Student: The target is a bacterial AsnC family transcriptional regulator, or perhaps one domain of it: MAISAYALVRISPNKVKTVVQEARKIPGVKVVHPVTGPYDAIIYLEAADMKELGKVILAEIHGLDGVIDTTTCLVVEYD

The starting binder is a nanobody, numbered sequentially along its chain: QVQLQESGGGVVGPGGSLRLACAFSGRIDDNYAMAWFRQTPGEERDFVAAIFWADNDTSYGDFVEGRFTITRDNAKNTVNLQMNFLKPEDTADYYCAALKWLGSPGSRNYWGQGTQVTVSS

Predicted complex (target, then binder):
Amino acid sequence: MAISAYALVRISPNKVKTVVQEARKIPGVKVVHPVTGPYDAIIYLEAADMKELGKVILAEIHGLDGVIDTTTCLVVEYD
Amino acid sequence: QVQLQESGGGVVGPGGSLRLACAFSGRIDDNYAMAWFRQTPGEERDFVAAIFWADNDTSYGDFVEGRFTITRDNAKNTVNLQMNFLKPEDTADYYCAALKWLGSPGSRNYWGQGTQVTVSS
């Protein structure tokens, strides 16, 4: 079963474009948008399970130069 | 507010072992993971290990290859990283972090100041 999630990312000044470009290369990352508001980018990603999702967030996204922090929001179904 | 302090770094020969500790103050709730990262000057930060507070599940960076173990000690408010079979490429500053991995707006991540590990002959 695939898990869908959004990562809300804060990024150092002048690093947003680079982080967005590098994040798009990460396996499991499907969409990356720089945004306005309290975060600098929103990443939509899919993972096979919670363990893989955690590894993508911690190992891949937090490893990018310029990422200050992330907040992960899981997609939920209300039906 | 959470404060983190690393300890246990040092110099060791190849194949040796070290045990890092991350003492934390404040409350870590179930939406956090406690993690270790490492960084060599001029390089990007590498993910080493994490323990998820809700279920104690763990995750490791690929380069760890079974050599490191992250554990939680609730009695001492520490998270420990047992590092075995150390290689020269493991030389780095090791950072403890409290990362709000599932979160709400306004949540903060916290980072320690680092402890140096040097693996040399």

Where do they meet?

Tutor: On a helical stretch of the target, from M50 to H62, and a strand running through T70, T72 and L74. The binder's F37, F47, F52 and L99 gather around target L58, while CDR3 forms backbone hydrogen bonds with target T72. Every structure and outcome here is computed, with nothing measured in a lab.

Student: The first step is N109R, in CDR3, where the asparagine rests against target D69. Is it likely to hurt the interaction?

Tutor: Yes, it is predicted to hurt. Arginine beside an aspartate sounds attractive, but no reliable pose emerges, so the cause is unclear.

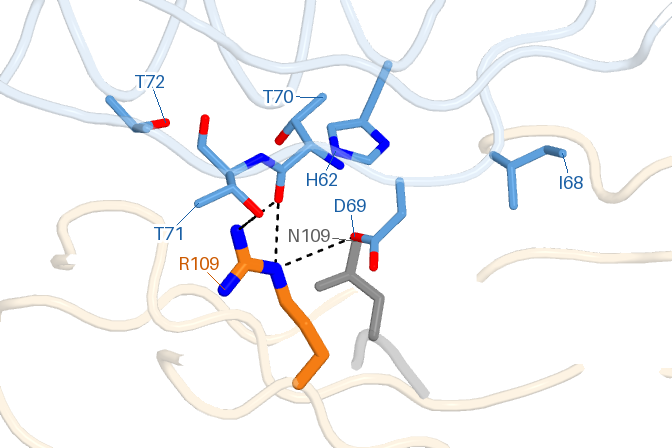
N109R near target D69 and T70, with the old side chain gray, the new one orange and target residues blue. Only one of the repeated predictions is pictured each time, with dashes for its possible hydrogen bonds; some don't hold up in repeat predictions, and the text doesn't count them.

Student: Next is T58A+W101Y. In CDR2, T58 grazes target K51. In CDR3, W101 packs against target M50, L53 and G54, and its backbone bonds to T72. Tighter, looser or the same?

Tutor: About the same, as modelled. A58 still grazes the lysine, and Y101 lies against target G54 and I57. Another aromatic ring seems able to cover this helix.

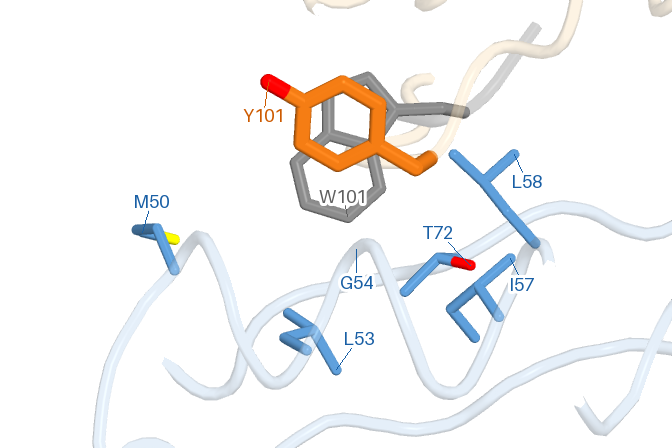
W101Y beside target M50, G54 and I57.

Student: Can W101H+N109V, changing that tryptophan and the asparagine by target D69, be regarded as beneficial?

Tutor: No, it is predicted to be detrimental, and the pose becomes uncertain. Histidine offers less nonpolar surface and valine loses the amide, but either could be responsible.

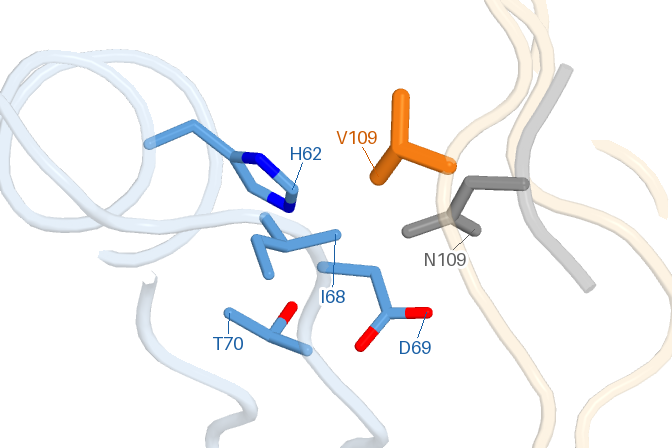
N109V laid onto the earlier pose, near target H62 and D69.

Student: A33K+N109V pairs that valine with a change in CDR1, where A33 just reaches target L58. Is the effect positive, negative or null?

Tutor: Negative, by prediction, again without a dependable pose. A long, charged lysine may fit badly beside leucine, though the valine could equally be the cause.

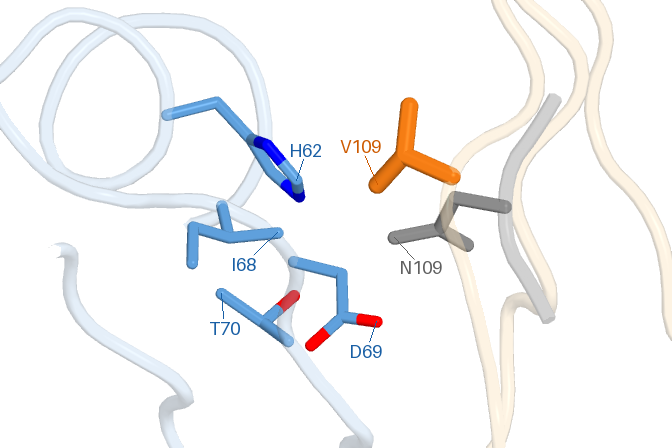
N109V laid onto the earlier pose, beside target I68, D69 and T70.

Student: In CDR3, K100 and S104 only brush target T70 and T71, respectively. Is K100W+S104E a downgrade?

Tutor: No, the prediction is essentially a lateral move. W100 leans on target T71 and E104 makes no lasting contact, so added packing need not pay. The starting binder remains the best design so far.

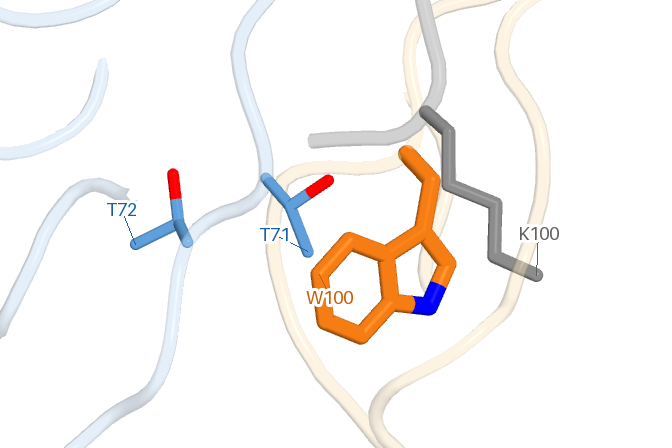
K100W beside target T71 and T72.

Student: S59, in CDR2, lightly touches target K55. Does S59I leave binding unchanged?

Tutor: No, predicted binding goes up. I59 packs against target K51 and K55. Lysines have long hydrocarbon stems, which isoleucine probably covers better than serine can. This becomes the best design so far.

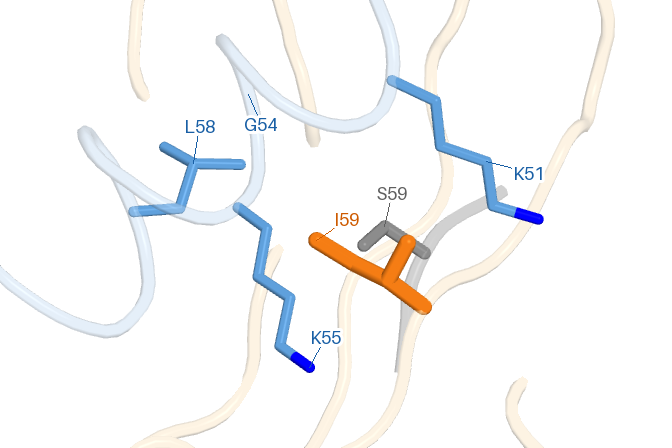
S59I among target K51, G54, K55 and L58.

Student: W101 still sits on target M50, L53 and G54. Is W101F likely to hurt?

Tutor: No, the modelled interaction stays about the same. F101 retains those contacts and the backbone bond to target T72, so a single ring appears sufficient in this setting. We keep the tryptophan.

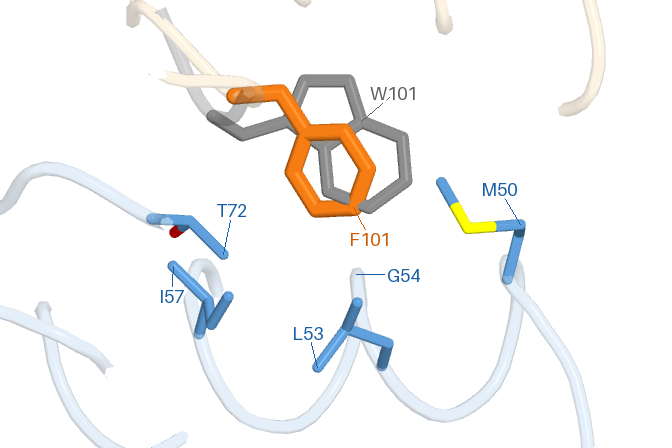
W101F beside target M50, L53, G54 and T72.

Student: What is the verdict on T58R+S104N, whose old residues skim target K51 and T71?

Tutor: Much the same predicted binding. R58 hardly reaches the lysine, and N104 has no stable contact. Both positions look peripheral, so neither edit is kept.

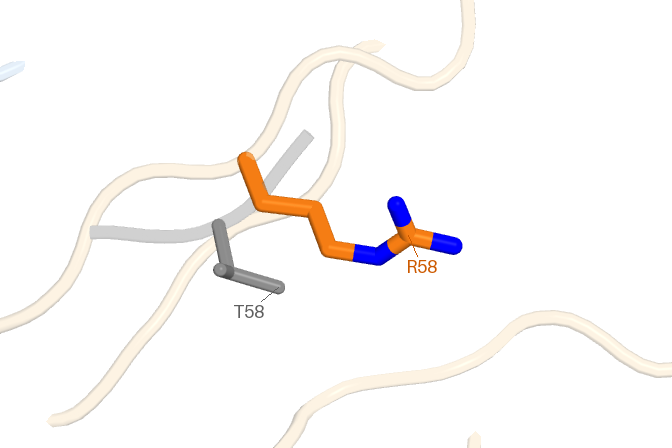
T58R, with no target residue close enough to be drawn.

Student: G103, in CDR3, shares a backbone hydrogen bond with target T72. Is G103S beneficial?

Tutor: No, it is computed to be inconsequential. Serine preserves that bond, adds another to the backbone of target T72 and packs against T71 and T72. The contacts don't explain the lack of gain, and glycine stays.

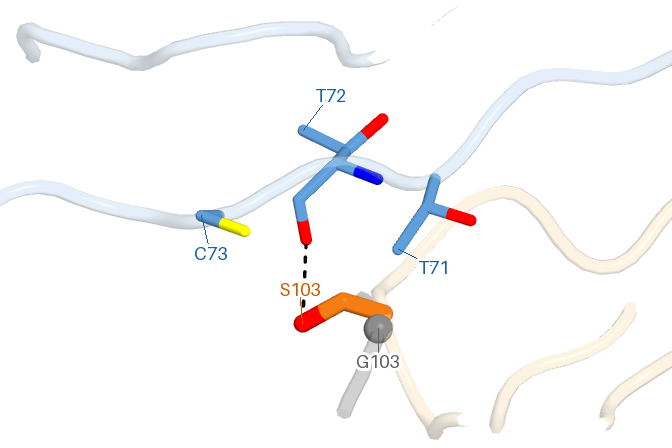
G103S beside target T71, T72 and C73.

Student: D57, in CDR2, now forms a salt bridge with target K51, while N109 hydrogen-bonds to target D69 and the backbone of T70. Is D57N+N109Y positive, negative or null?

Tutor: Negative in the prediction, with no trustworthy pose. Removing the charge that pairs with the lysine is a plausible cost, but it can't be separated from the tyrosine's effect.

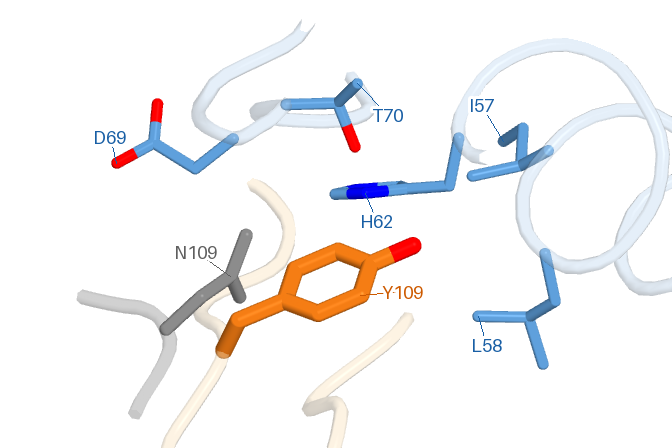
N109Y near target L58, H62, D69 and T70.

Student: F52, in CDR2, lies on target G54 and L58, and L102, in CDR3, on target M50 and L74. Is F52W+L102M a downgrade?

Tutor: No, a predicted upgrade, and both edits carry forward. W52 covers the same two residues, while M102 keeps only target L74. Elsewhere, binder N109 gains hydrogen bonds to target H62 and the backbone of I68, though some framework contacts go. Glycine has no side chain, so target G54 may leave room for a broader ring, but neither edit is isolated.

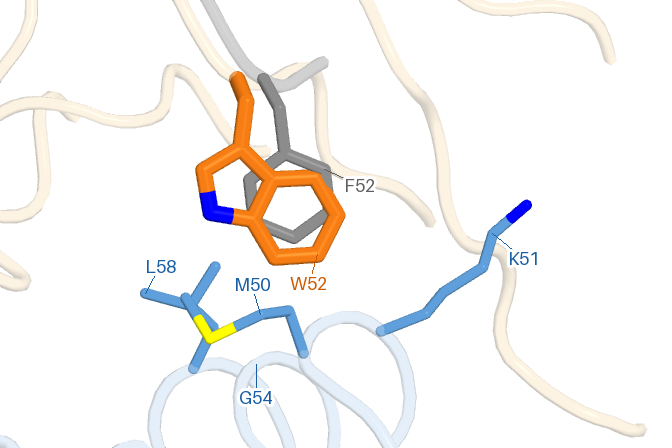
F52W beside target M50, K51, G54 and L58.

Student: In this design W101 packs against target M50, L53, G54 and I57, with its backbone bonded to T72. Does W101F leave binding unchanged?

Tutor: No, computed binding goes down. F101 touches target G54, I57 and L58, but loses M50, L53 and the backbone bond. The same edit was neutral earlier, so the smaller ring's fit seems to depend on its neighbours.

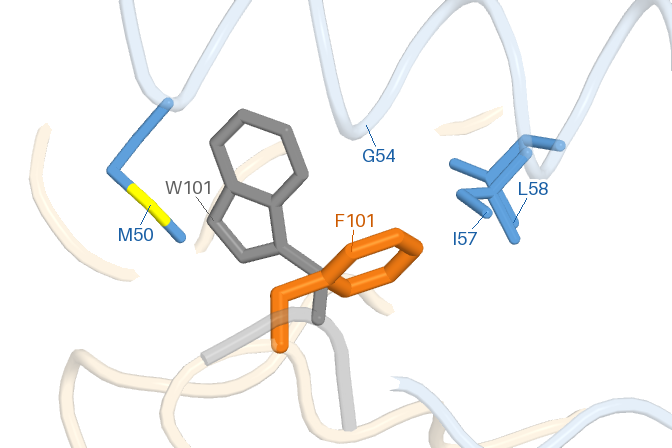
W101F near target M50, G54, I57 and L58, with the old binder laid onto the new pose.

Student: L99, in CDR3, packs against target L58 and H62. N109 bonds to target H62 and I68 and rests on D69. Is L99I+N109W likely to hurt?

Tutor: No, it is expected to help, giving a new best design so far. The pose shifts: I99 retains target L58, while W109 packs against L58 and H62 and hydrogen-bonds to the backbone of T70. Tryptophan offers both a broad face and an NH donor, which may suit this gap between helix and strand. The credit belongs to the pair, though.

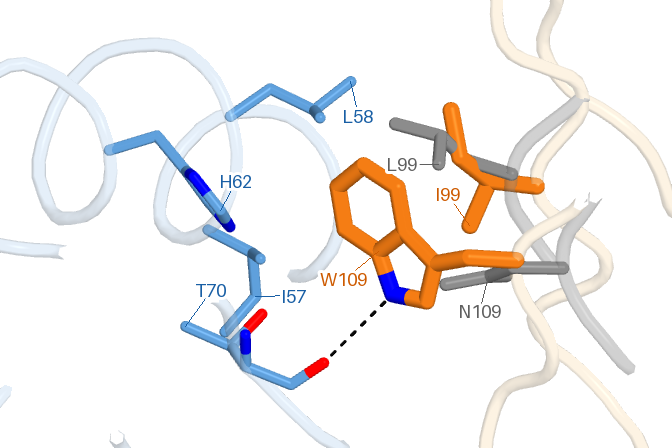
N109W and L99I near target L58, H62 and T70, with the old binder laid onto the new pose.

Student: S107, in CDR3, now hydrogen-bonds to the backbone of target T72, and W109 sits on target L58 and H62. What is the verdict on S107I+W109E?

Tutor: Far looser, as predicted, with no convincing pose. Isoleucine lacks serine's hydroxyl, and glutamate puts a charge where a ring covered leucine. Either could undermine the hold on this region.

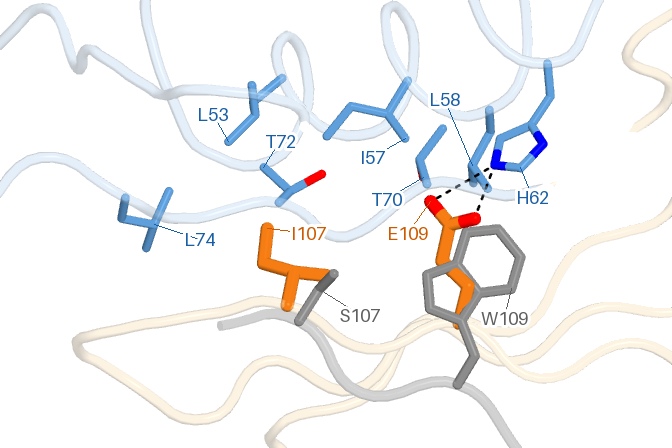
W109E and S107I near target L58, H62, T70 and T72.

Student: N56, in CDR2, has no lasting target contact, while W101 now packs against target M50, G54, I57 and L58. Is N56G+W101F beneficial?

Tutor: Yes, it is predicted to be, and both edits are kept. F101 holds all four contacts and G56 makes none. Binder W52 gains target M50 and gives up K55, and binder D57 loses a salt bridge to that lysine. Glycine may let CDR2 settle differently, but the surroundings of residue 101 have changed too, so the cause remains open.

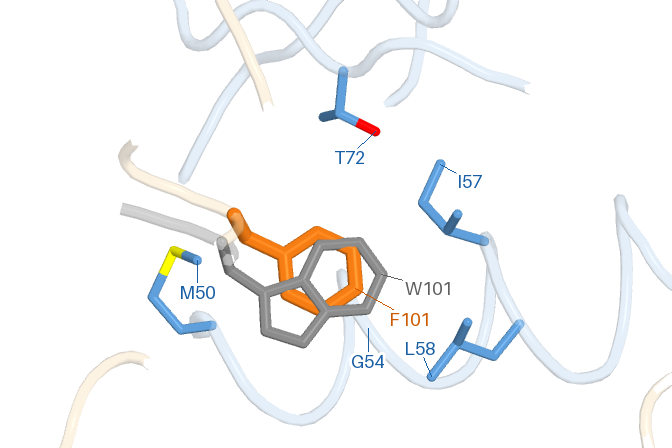
W101F among target M50, G54, I57 and L58.

Student: Binder D55, in CDR2, forms a salt bridge with target K51. Is D55Y positive, negative or null?

Tutor: Negative for predicted affinity. Y55 finds no steady partner, and the salt bridges from binder D57 to target K51 and binder E44 to target K15 also disappear. The aspartate's charge probably helps anchor the loop.

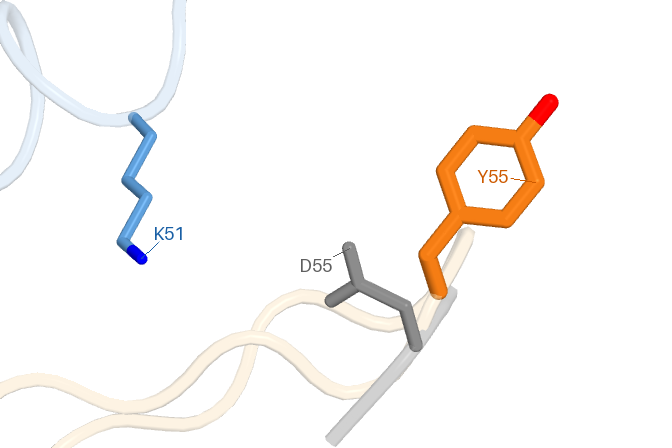
D55Y near target K51.

Student: D55N+I59V changes that same aspartate and the isoleucine resting on target K55. Is it a downgrade?

Tutor: Yes, a predicted downgrade. V59 still reaches its lysine, but N55 loses hold of target K51. Asparagine is shaped much like aspartate, which points toward the missing charge, although the shorter valine may contribute.

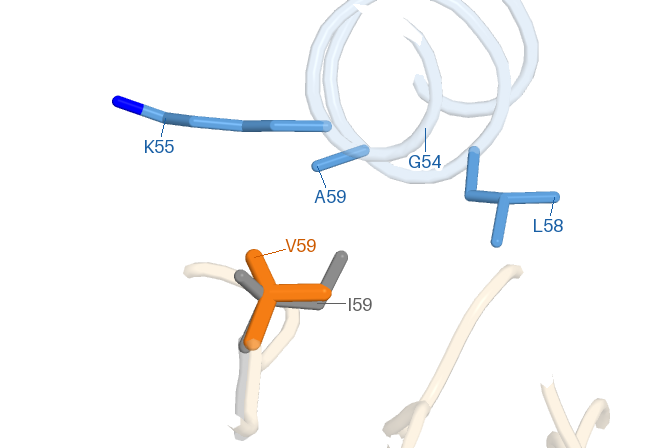
I59V beside target G54, K55, L58 and A59.

Student: G103 no longer has a steady target contact. Does G103S leave binding unchanged?

Tutor: No, modelled binding goes up, and the serine is kept. It has no steady contact either, so contacts don't explain the gain. It might restrain CDR3 in its current shape.

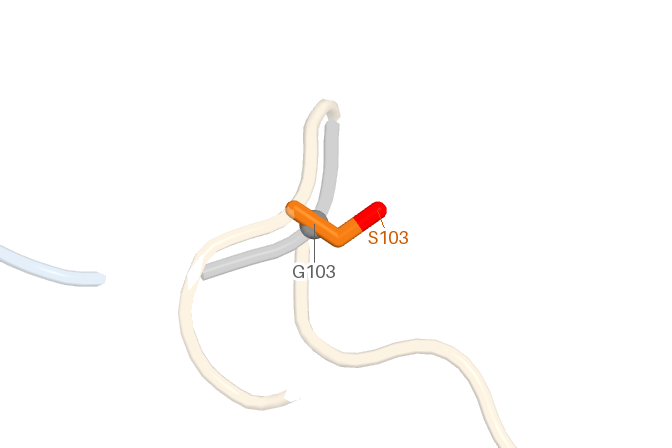
G103S, with no target residue near enough to be drawn.

Student: D55 pairs with target K51, and I99 only grazes target L58. Is D55S+I99T likely to hurt?

Tutor: Yes, it is predicted to hurt badly, leaving no reliable pose. This fits the other losses of D55, though a polar threonine at 99 could also disturb the binder's own packing.

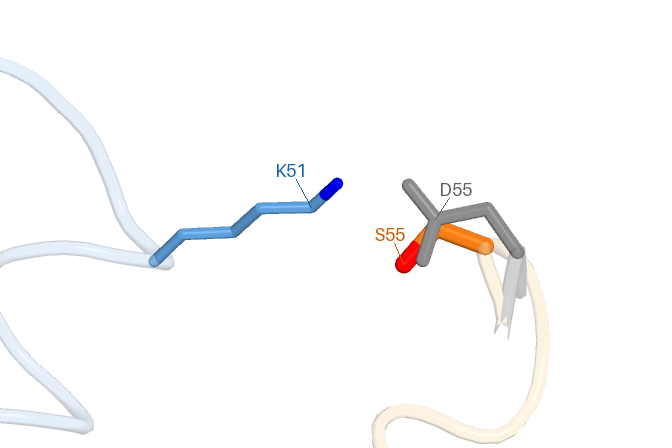
D55S laid onto the earlier pose, near target K51.

Student: Which design is best overall?

Tutor: The one carrying F52W+N56G+S59I+L99I+W101F+L102M+G103S+N109W, with a confidently modelled interface and far better predicted binding than the start: QVQLQESGGGVVGPGGSLRLACAFSGRIDDNYAMAWFRQTPGEERDFVAAIWWADGDTIYGDFVEGRFTITRDNAKNTVNLQMNFLKPEDTADYYCAAIKFMSSPGSRWYWGQGTQVTVSS

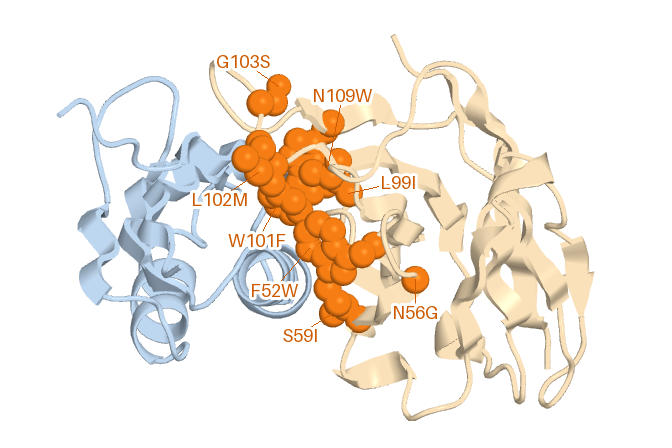
The final complex, with the target pale blue, the binder pale orange and side chains that differ from the start as orange spheres.

Student: So what does this target want from a binder?

Tutor: The predictions favor aromatic cover over its helix: binder F37, F47 and W109 around target L58, and binder W52 and F101 over target M50 and G54. Position 101 takes phenylalanine or tryptophan, depending on its neighbours. Flexible, nonpolar M102 spans target M50 and L74.

They also favor meeting the lysines in two ways, with binder D55 and D57 pairing with target K51, and nonpolar I59 lying against target K55. Binder E44 adds a salt bridge to target K15, while S107 and W109 hydrogen-bond to the strand's backbone at target T72 and T70.

Avoid neutralizing the CDR2 aspartates or putting a charge at binder 109, remembering that much of this evidence comes from paired edits. Expect little from binder positions 58 and 104, and judge each edit in its current surroundings, since the same change can fare differently once its neighbours move.